# Mutating an antibody Fv against a Chitinophaga DUF4907 protein

The target was a DUF4907 domain-containing protein from Chitinophaga, possibly just one domain of it: MIKITKQRVFMIAGLLLLATILFQGWQRQQSAPAKMAVTGNIRLEPYAIGAGWGYRVYVNDRRFINQDQVPALSGKHVFANRDEAMRVGNLVVEKIRHQELPYVTIAELQALQVSAAVKE

The starting Fv, numbered sequentially along each chain: VH: QVQLQQSGAEVKKPGESLKISCEASGYSFDYNLIGWVRQMPGKGLEWMGIIFPAFSIKRYSPPFQGQVTITADRSITTAYLEWSSLKASDTAMYYCARESWNSPEQALDPWGQGTLVTVSS VL: DIQMTQSPDSLAVSLGERATINCESSQTLLVGNYGQNYLAWYQQKPGQPPKLLISWASNRESGVPDRFSGSGSGTSFTLTISSLQAEDVAVYYCQQFYSKPWTFGQGTRLEIK

Computed backbone of the complex, before any changes:
Amino acid sequence: MIKITKQRVFMIAGLLLLATILFQGWQRQQSAPAKMAVTGNIRLEPYAIGAGWGYRVYVNDRRFINQDQVPALSGKHVFANRDEAMRVGNLVVEKIRHQELPYVTIAELQALQVSAAVKE
Amino acid sequence: QVQLQQSGAEVKKPGESLKISCEASGYSFDYNLIGWVRQMPGKGLEWMGIIFPAFSIKRYSPPFQGQVTITADRSITTAYLEWSSLKASDTAMYYCARESWNSPEQALDPWGQGTLVTVSS
Amino acid sequence: DIQMTQSPDSLAVSLGERATINCESSQTLLVGNYGQNYLAWYQQKPGQPPKLLISWASNRESGVPDRFSGSGSGTSFTLTISSLQAEDVAVYYCQQFYSKPWTFGQGTRLEIK
Repeated sequence: MIKITKQRVFMIAGLLLLATILFQGWQRQQSAPAKMAVTGNIRLEPYAIGAGWGYRVYVNDRRFINQDQVPALSGKHVFANRDEAMRVGNLVVEKIRHQELPYVTIAELQALQVSAAVKE
Repeated sequence: QVQLQQSGAEVKKPGESLKISCEASGYSFDYNLIGWVRQMPGKGLEWMGIIFPAFSIKRYSPPFQGQVTITADRSITTAYLEWSSLKASDTAMYYCARESWNSPEQALDPWGQGTLVTVSS
Repeated sequence: DIQMTQSPDSLAVSLGERATINCESSQTLLVGNYGQNYLAWYQQKPGQPPKLLISWASNRESGVPDRFSGSGSGTSFTLTISSLQAEDVAVYYCQQFYSKPWTFGQGTRLEIK
């Protein structure tokens, strides 16, 4: 029968605590992707195109996005007015600032009340 | 005109690192996404993840999260797929493909020619 | 994740005959009040990378022959080759682009009988 002294108990407890701290640190690093701050000056502008609207995104005064169609819809659809274009453009810029892919879903278009995403 | 040119085939041993490349031409690299697709021998296509090079925004399919790293170098319009420690199960053909995130054609087109990676003892 | 299941796994069809490939998703790929299906079809010929054939379930890509057509809605989709040619020997994949991660069907191998 093995006798356990107070000294051995403290050493074992210390090693277990250290192992727990290291495992938790390793696990946090594995489970949380590094967030990279989006650098640069991001500016959003509406523009008129044909009978409708689009939006432009500039990064450090250079045009990065020129969106002349409502995304995520089959076929060619312009934004019906300036406010629709800016609401979608703001969503895209917000996603980029938060390190999200800039996809726009049809559900998001409907929530932003984009008229082309509401048939008939 | 739009082309994705991938680096050549690789033969590696388990535990070695590897970085394969996908060089884009004929379109705005910064405005488009580059995805990576794995095809294991005799198997189908698996979407691994994607990068938006302009902002280094990336997402991985859950099985590949933490297993590979996707990066890009905007100055040479090149995307990369990297392993820190290869496994025999990483033996596969790896394709890169472009995705235009804001067009009516939200599909993978075009595709690179593929890079065969063989990992064996 | 959305699972994509194709049937059959392989088929053999005589030249000039109709080939039919089915694809089923584990959830709807249709956005209800707009009526769009987030499905694509790819062709992979031996030794080649995949090539986009059809987007939005039924929209044939530029340069794709008229004998290729896509149909279906919701959870069930079909790729049809109306008159098989020798150059159509390939593996065909469906892919959903409804939500991340993108997922592919397991593939259907098409051969000449």

None of these binders was made or tested, and all structures and binding effects are predictions.

## The heavy chain around Y103, Q69 and F64

The first variant was H:E99R (H: and L: mark the binder's chains; target residues have no prefix). The glutamate had hydrogen-bonded to Y103 and rested against it. The variant was expected to be a weaker binder than the start. Arginine found no lasting contact, probably because it could not replace the carboxylate as an acceptor for the tyrosine hydroxyl.

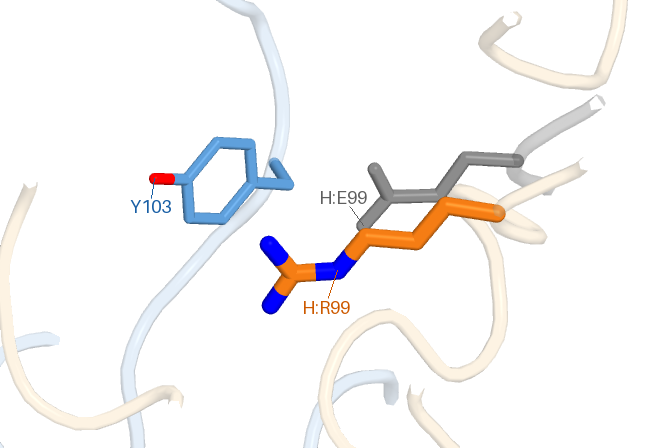
H:E99R beside Y103, with the old side chain gray, the new one orange and the target blue. In every panel, a dashed line is a polar contact in that particular model; only those that persist from model to model count as bonds in the text.

H:A54G + H:P104S changed an alanine lying against F64 and a proline that grazed Q69, L73 and G75. Predicted to be a stronger binder, it became the best design so far. Glycine only brushed F64, but the serine's backbone hydrogen-bonded to Q69, and the residue settled against S74 and G75. Removing proline frees a backbone NH, which may have helped, though neither mutation was tried alone.

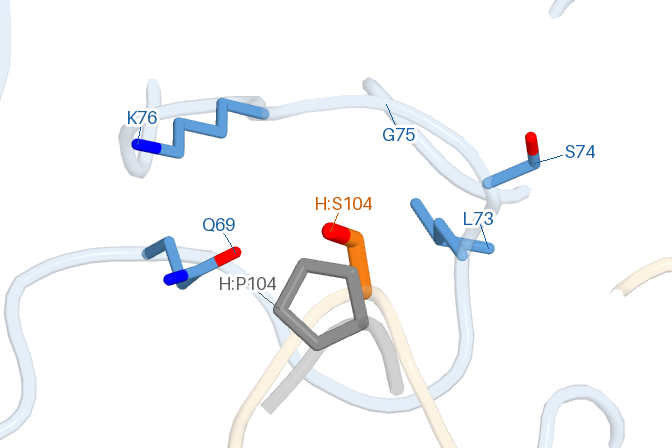
H:P104S with Q69 and the L73–K76 stretch.

H:L33I + H:F55Y + H:I57A + H:S104T altered residues touching, respectively, Y103; V59, F64 and I96; Q99 through L101; and the loop at Q69, S74 and G75. A much weaker binder was expected. Tyrosine hydrogen-bonded to the E100 backbone but left V59, alanine reached only L101, and threonine lost the Q69 bond. These losses plausibly added up.

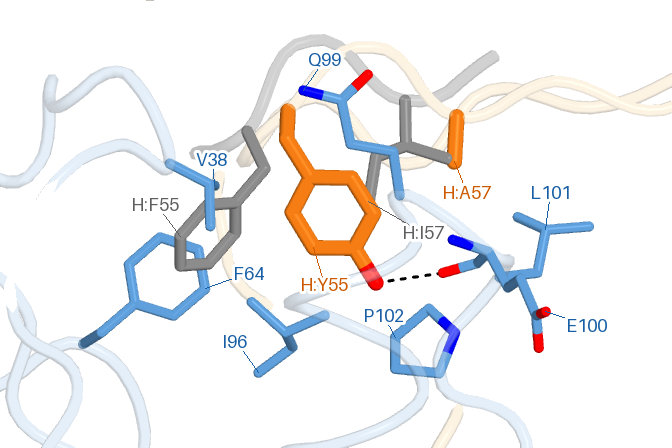
H:F55Y + H:I57A near F64, I96 and Q99–P102.

H:G54N replaced the glycine that skimmed F64. The variant was expected to bind about as well as the best design so far, so glycine stayed. Asparagine lay against F64 and hydrogen-bonded to its backbone, but the new bond brought no evident benefit.

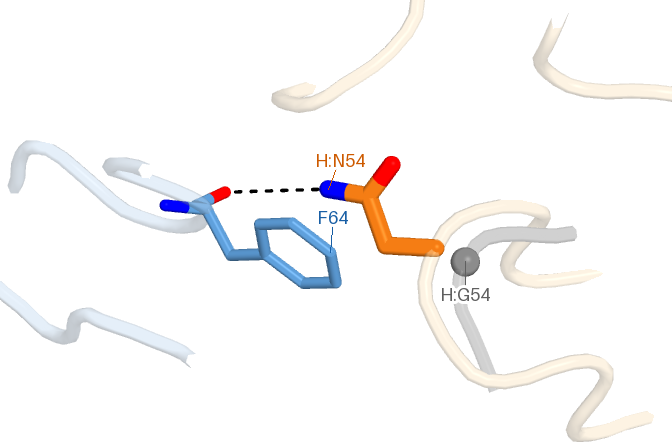
H:G54N next to F64.

## CDR-H3 at Q67

In H:N102D + L:N59F, the heavy-chain asparagine had bonded to Q67 through both backbone and side chain, and the light-chain one to S74. This pair was expected to make a weaker binder. Aspartate kept only the backbone bond, and phenylalanine had no stable partner. Either loss could have mattered, as neither new side chain donates hydrogen bonds the way an amide does.

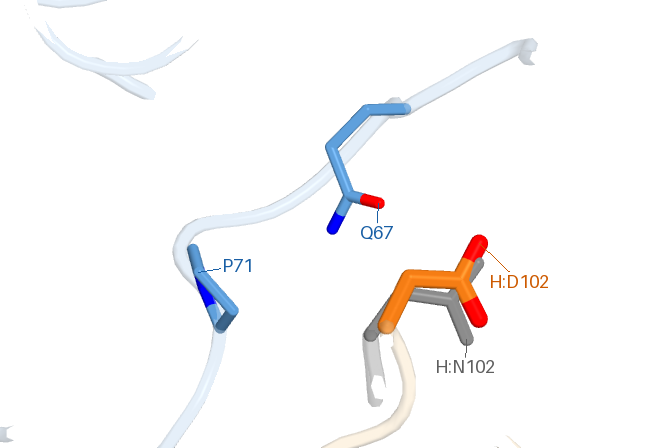
H:N102D with Q67 and P71.

H:F52N + H:N102P changed the same Q67 partner along with a ring lying against I96 and P102. The expectation was a far weaker binder. No reliable bound arrangement emerged, so contacts could not explain it. Chemically, the pair removed a hydrophobic ring, an amide and a backbone NH.

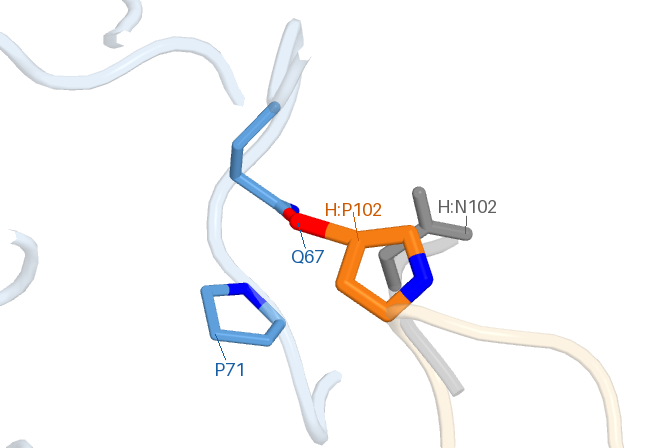
H:N102P near Q67 and P71.

## CDR-H1 at R63 and CDR-L1 at S74

H:Y31E replaced a tyrosine that touched I65 and hydrogen-bonded to the N66 backbone. It was expected to be a stronger binder and was carried forward. Glutamate preserved both interactions, reached F64 and formed a salt bridge with R63. That charge pairing was the likely gain.

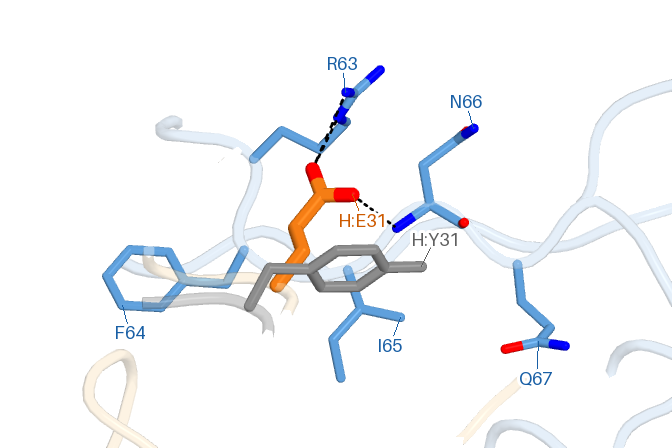
H:Y31E along R63–Q67.

L:Q36D changed a glutamine that bonded to the backbones of A72 and S74 and leaned on L73 and S74. Predicted binding was essentially unchanged, and the mutation was set aside. The shorter aspartate bonded to both backbone and side chain of S74, apparently an even trade.

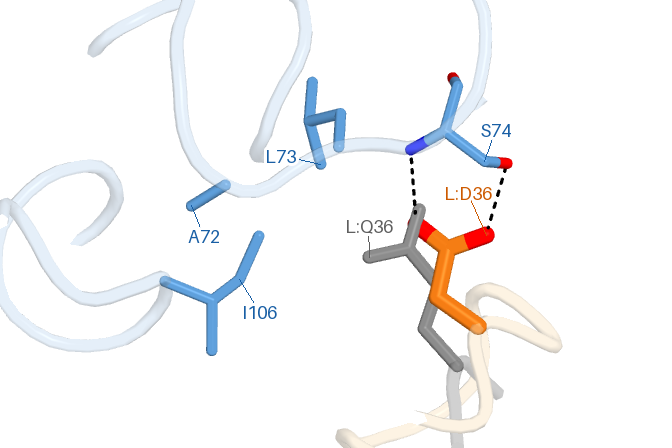
L:Q36D with A72–S74 and I106.

## The heavy-chain loops from R62 to Y103

Next came H:G54W + H:R59F + H:W101Q + H:Q106R. H:G54 had skimmed F64, and H:Q106 had skimmed A72 and Y103. H:R59 had touched L101 and bonded to the Q99 backbone, while H:W101 lay against I65, V92, P102 and Y103. The result was expected to be a much weaker binder. The new tryptophan reached V59, R62 and F64, and the new arginine bonded to the V104 backbone. However, the Q99 bond vanished and H:Q101 only grazed Q67. Losing the broad hydrophobic surface of H:W101 was a plausible cause.

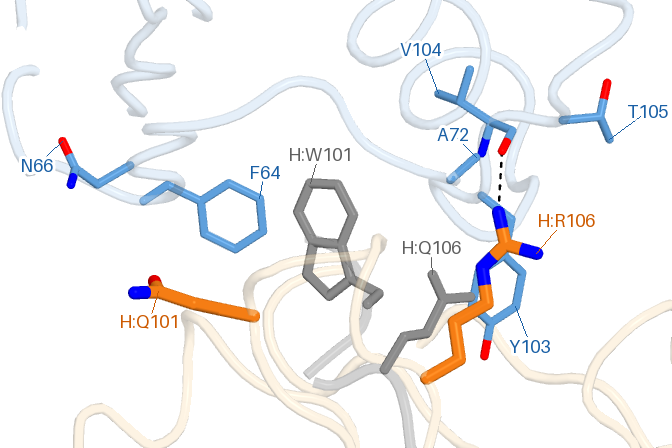
H:W101Q + H:Q106R near F64, N66, A72 and Y103–T105, with the old binder overlaid on the new pose.

H:D30K + H:Q106R replaced an aspartate salt-bridged to R62 and the glutamine at the edge of A72 and Y103. With a stronger binder expected, this became the best design so far. Lysine bonded to the R63 backbone and lay against F64, while arginine rested on Y103. Together these seemed to outweigh placing a positive charge near R62.

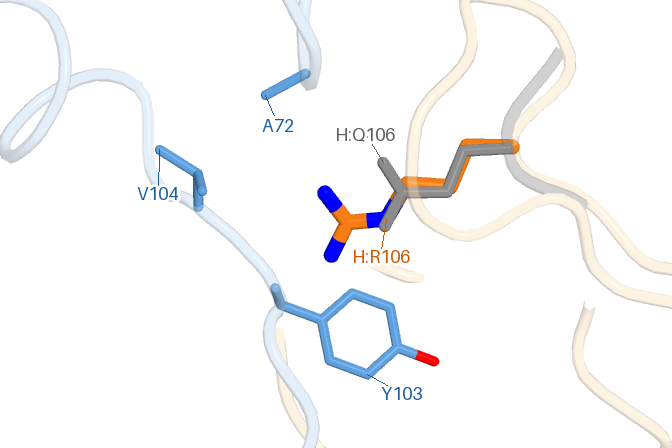
H:Q106R with A72, Y103 and V104.

In H:F55N + H:I57M + H:S103G + L:N59Y, the phenylalanine had touched V59, F64, I65 and I96, and the isoleucine I96 and Q99–L101. The serine had brushed Q69 and A72, and the asparagine had bonded to S74. This variant was predicted to be a far weaker binder. The Fv shifted on the target. Glycine made a backbone bond to V104, but H:N55 retained only F64, methionine left I96, and tyrosine lost S74. A small polar residue probably suited the greasy patch around H:55 poorly.

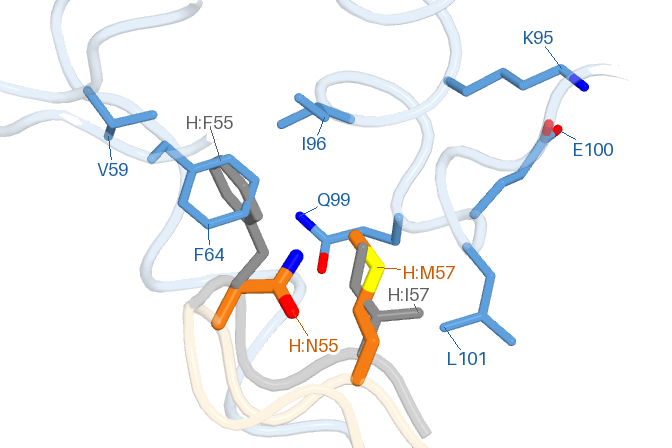
H:F55N + H:I57M among V59, F64, I96 and Q99–L101.

## CDR-H3 and CDR-L1 along the Q69–S74 loop

H:S100Q + H:S103T + L:Y34L + L:Q36D spanned both chains. H:S100 had no regular partner, and H:S103 only grazed Q69 and A72. L:Y34 had touched L73, I106 and A117 and bonded to the A116 backbone, while L:Q36 held A72–S74. The combination was expected to be a stronger binder, and all four mutations were kept. H:Q100 still made no lasting contact, leucine retained I106 and A117, and aspartate gripped S74. Threonine settled against Q69, and neighboring H:S104 added a side-chain bond to it. A snugger fit at Q69 may have helped, though only L:Q36D had been tried alone, with no clear effect.

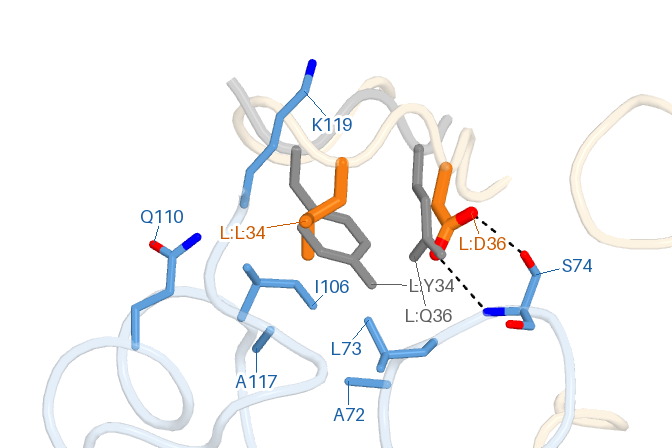
L:Y34L + L:Q36D near A72–S74, I106 and A117.

## The heavy chain along R62–Q67

H:F55L + H:N102D changed the ring touching V38, V59, F64, I65 and I96, and the asparagine bonded to N66 and Q67. A much weaker binder was the prediction. Leucine lost V38 and I65, aspartate retained only the backbone bond to Q67, and nearby contacts with Q69 loosened. Both mutations could have contributed.

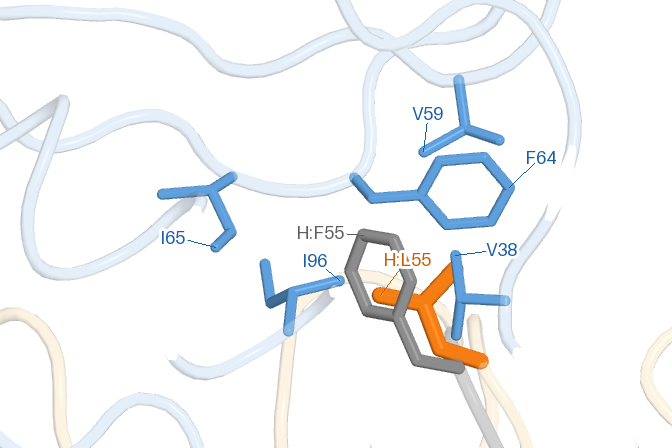
H:F55L with V38, V59, F64, I65 and I96.

H:K30D reverted the lysine that bonded to the R63 backbone and touched F64. The variant was expected to be a weaker binder. Aspartate regained the R62 salt bridge but gave up both lysine contacts, suggesting that reach mattered more here than complementary charge.

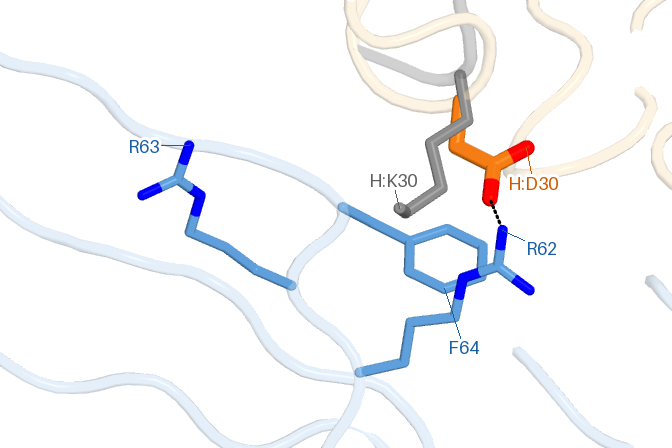
H:K30D beside R62, R63 and F64.

H:W101L + H:N102E + H:S104H + L:Y38F replaced the tryptophan on I65, P102 and Y103, along with residues hydrogen-bonded to N66 and Q67, to Q69, and to the A72 backbone, respectively. It was expected to be a far weaker binder. Leucine lost Y103, glutamate kept only its backbone bond to Q67, histidine moved to P71 and A72, and phenylalanine lacked the hydroxyl for A72. The damage was probably shared.

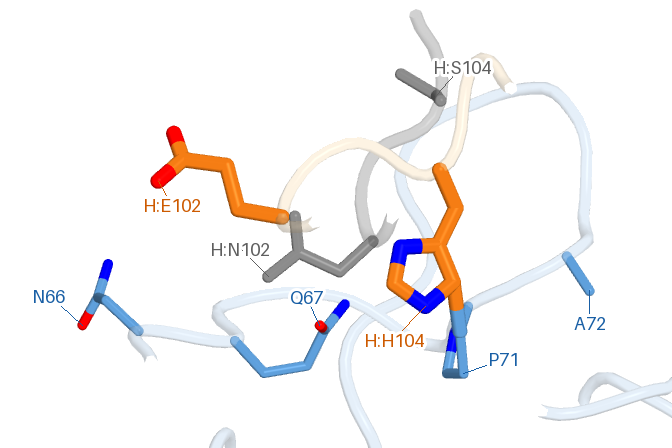
H:N102E + H:S104H near N66, Q67, P71 and A72, with the old binder overlaid on the new pose.

## What this target wants

The best design overall carried H:D30K + H:Y31E + H:A54G + H:S100Q + H:S103T + H:P104S + H:Q106R + L:Y34L + L:Q36D. Its interface was modelled with confidence, and it was expected to be a much stronger binder than the start.

Its sequence: VH: QVQLQQSGAEVKKPGESLKISCEASGYSFKENLIGWVRQMPGKGLEWMGIIFPGFSIKRYSPPFQGQVTITADRSITTAYLEWSSLKASDTAMYYCAREQWNTSERALDPWGQGTLVTVSS VL: DIQMTQSPDSLAVSLGERATINCESSQTLLVGNLGDNYLAWYQQKPGQPPKLLISWASNRESGVPDRFSGSGSGTSFTLTISSLQAEDVAVYYCQQFYSKPWTFGQGTRLEIK

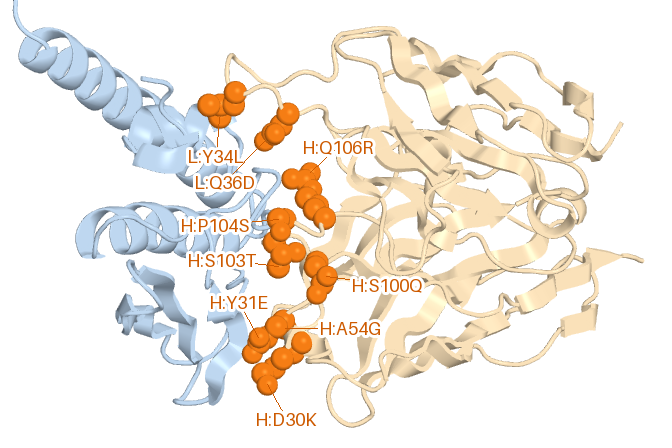
The final complex, with the target pale blue, the binder pale orange and side chains that differ from the start as orange spheres.

Single mutations gave the clearest lessons. The predictions favored glutamate over tyrosine at H:31, facing R63, glutamate over arginine at H:99, facing Y103, and lysine over aspartate at H:30, reaching F64. H:54 accepted glycine or asparagine, and L:36 glutamine or aspartate.

The remaining preferences came from combined mutations and were less certain. The predictions favored aromatic rings at H:52, H:55 and H:101, with isoleucine at H:57, covering the hydrophobic surface formed by F64, I65, I96 and L101–Y103. Along Q67–G75, they favored compact polar residues: asparagine at H:102, threonine at H:103 and serine at H:104.

The changes to avoid, by these predictions, were shrinking those rings or making them more polar, putting an acid or proline at H:102, and enlarging H:104.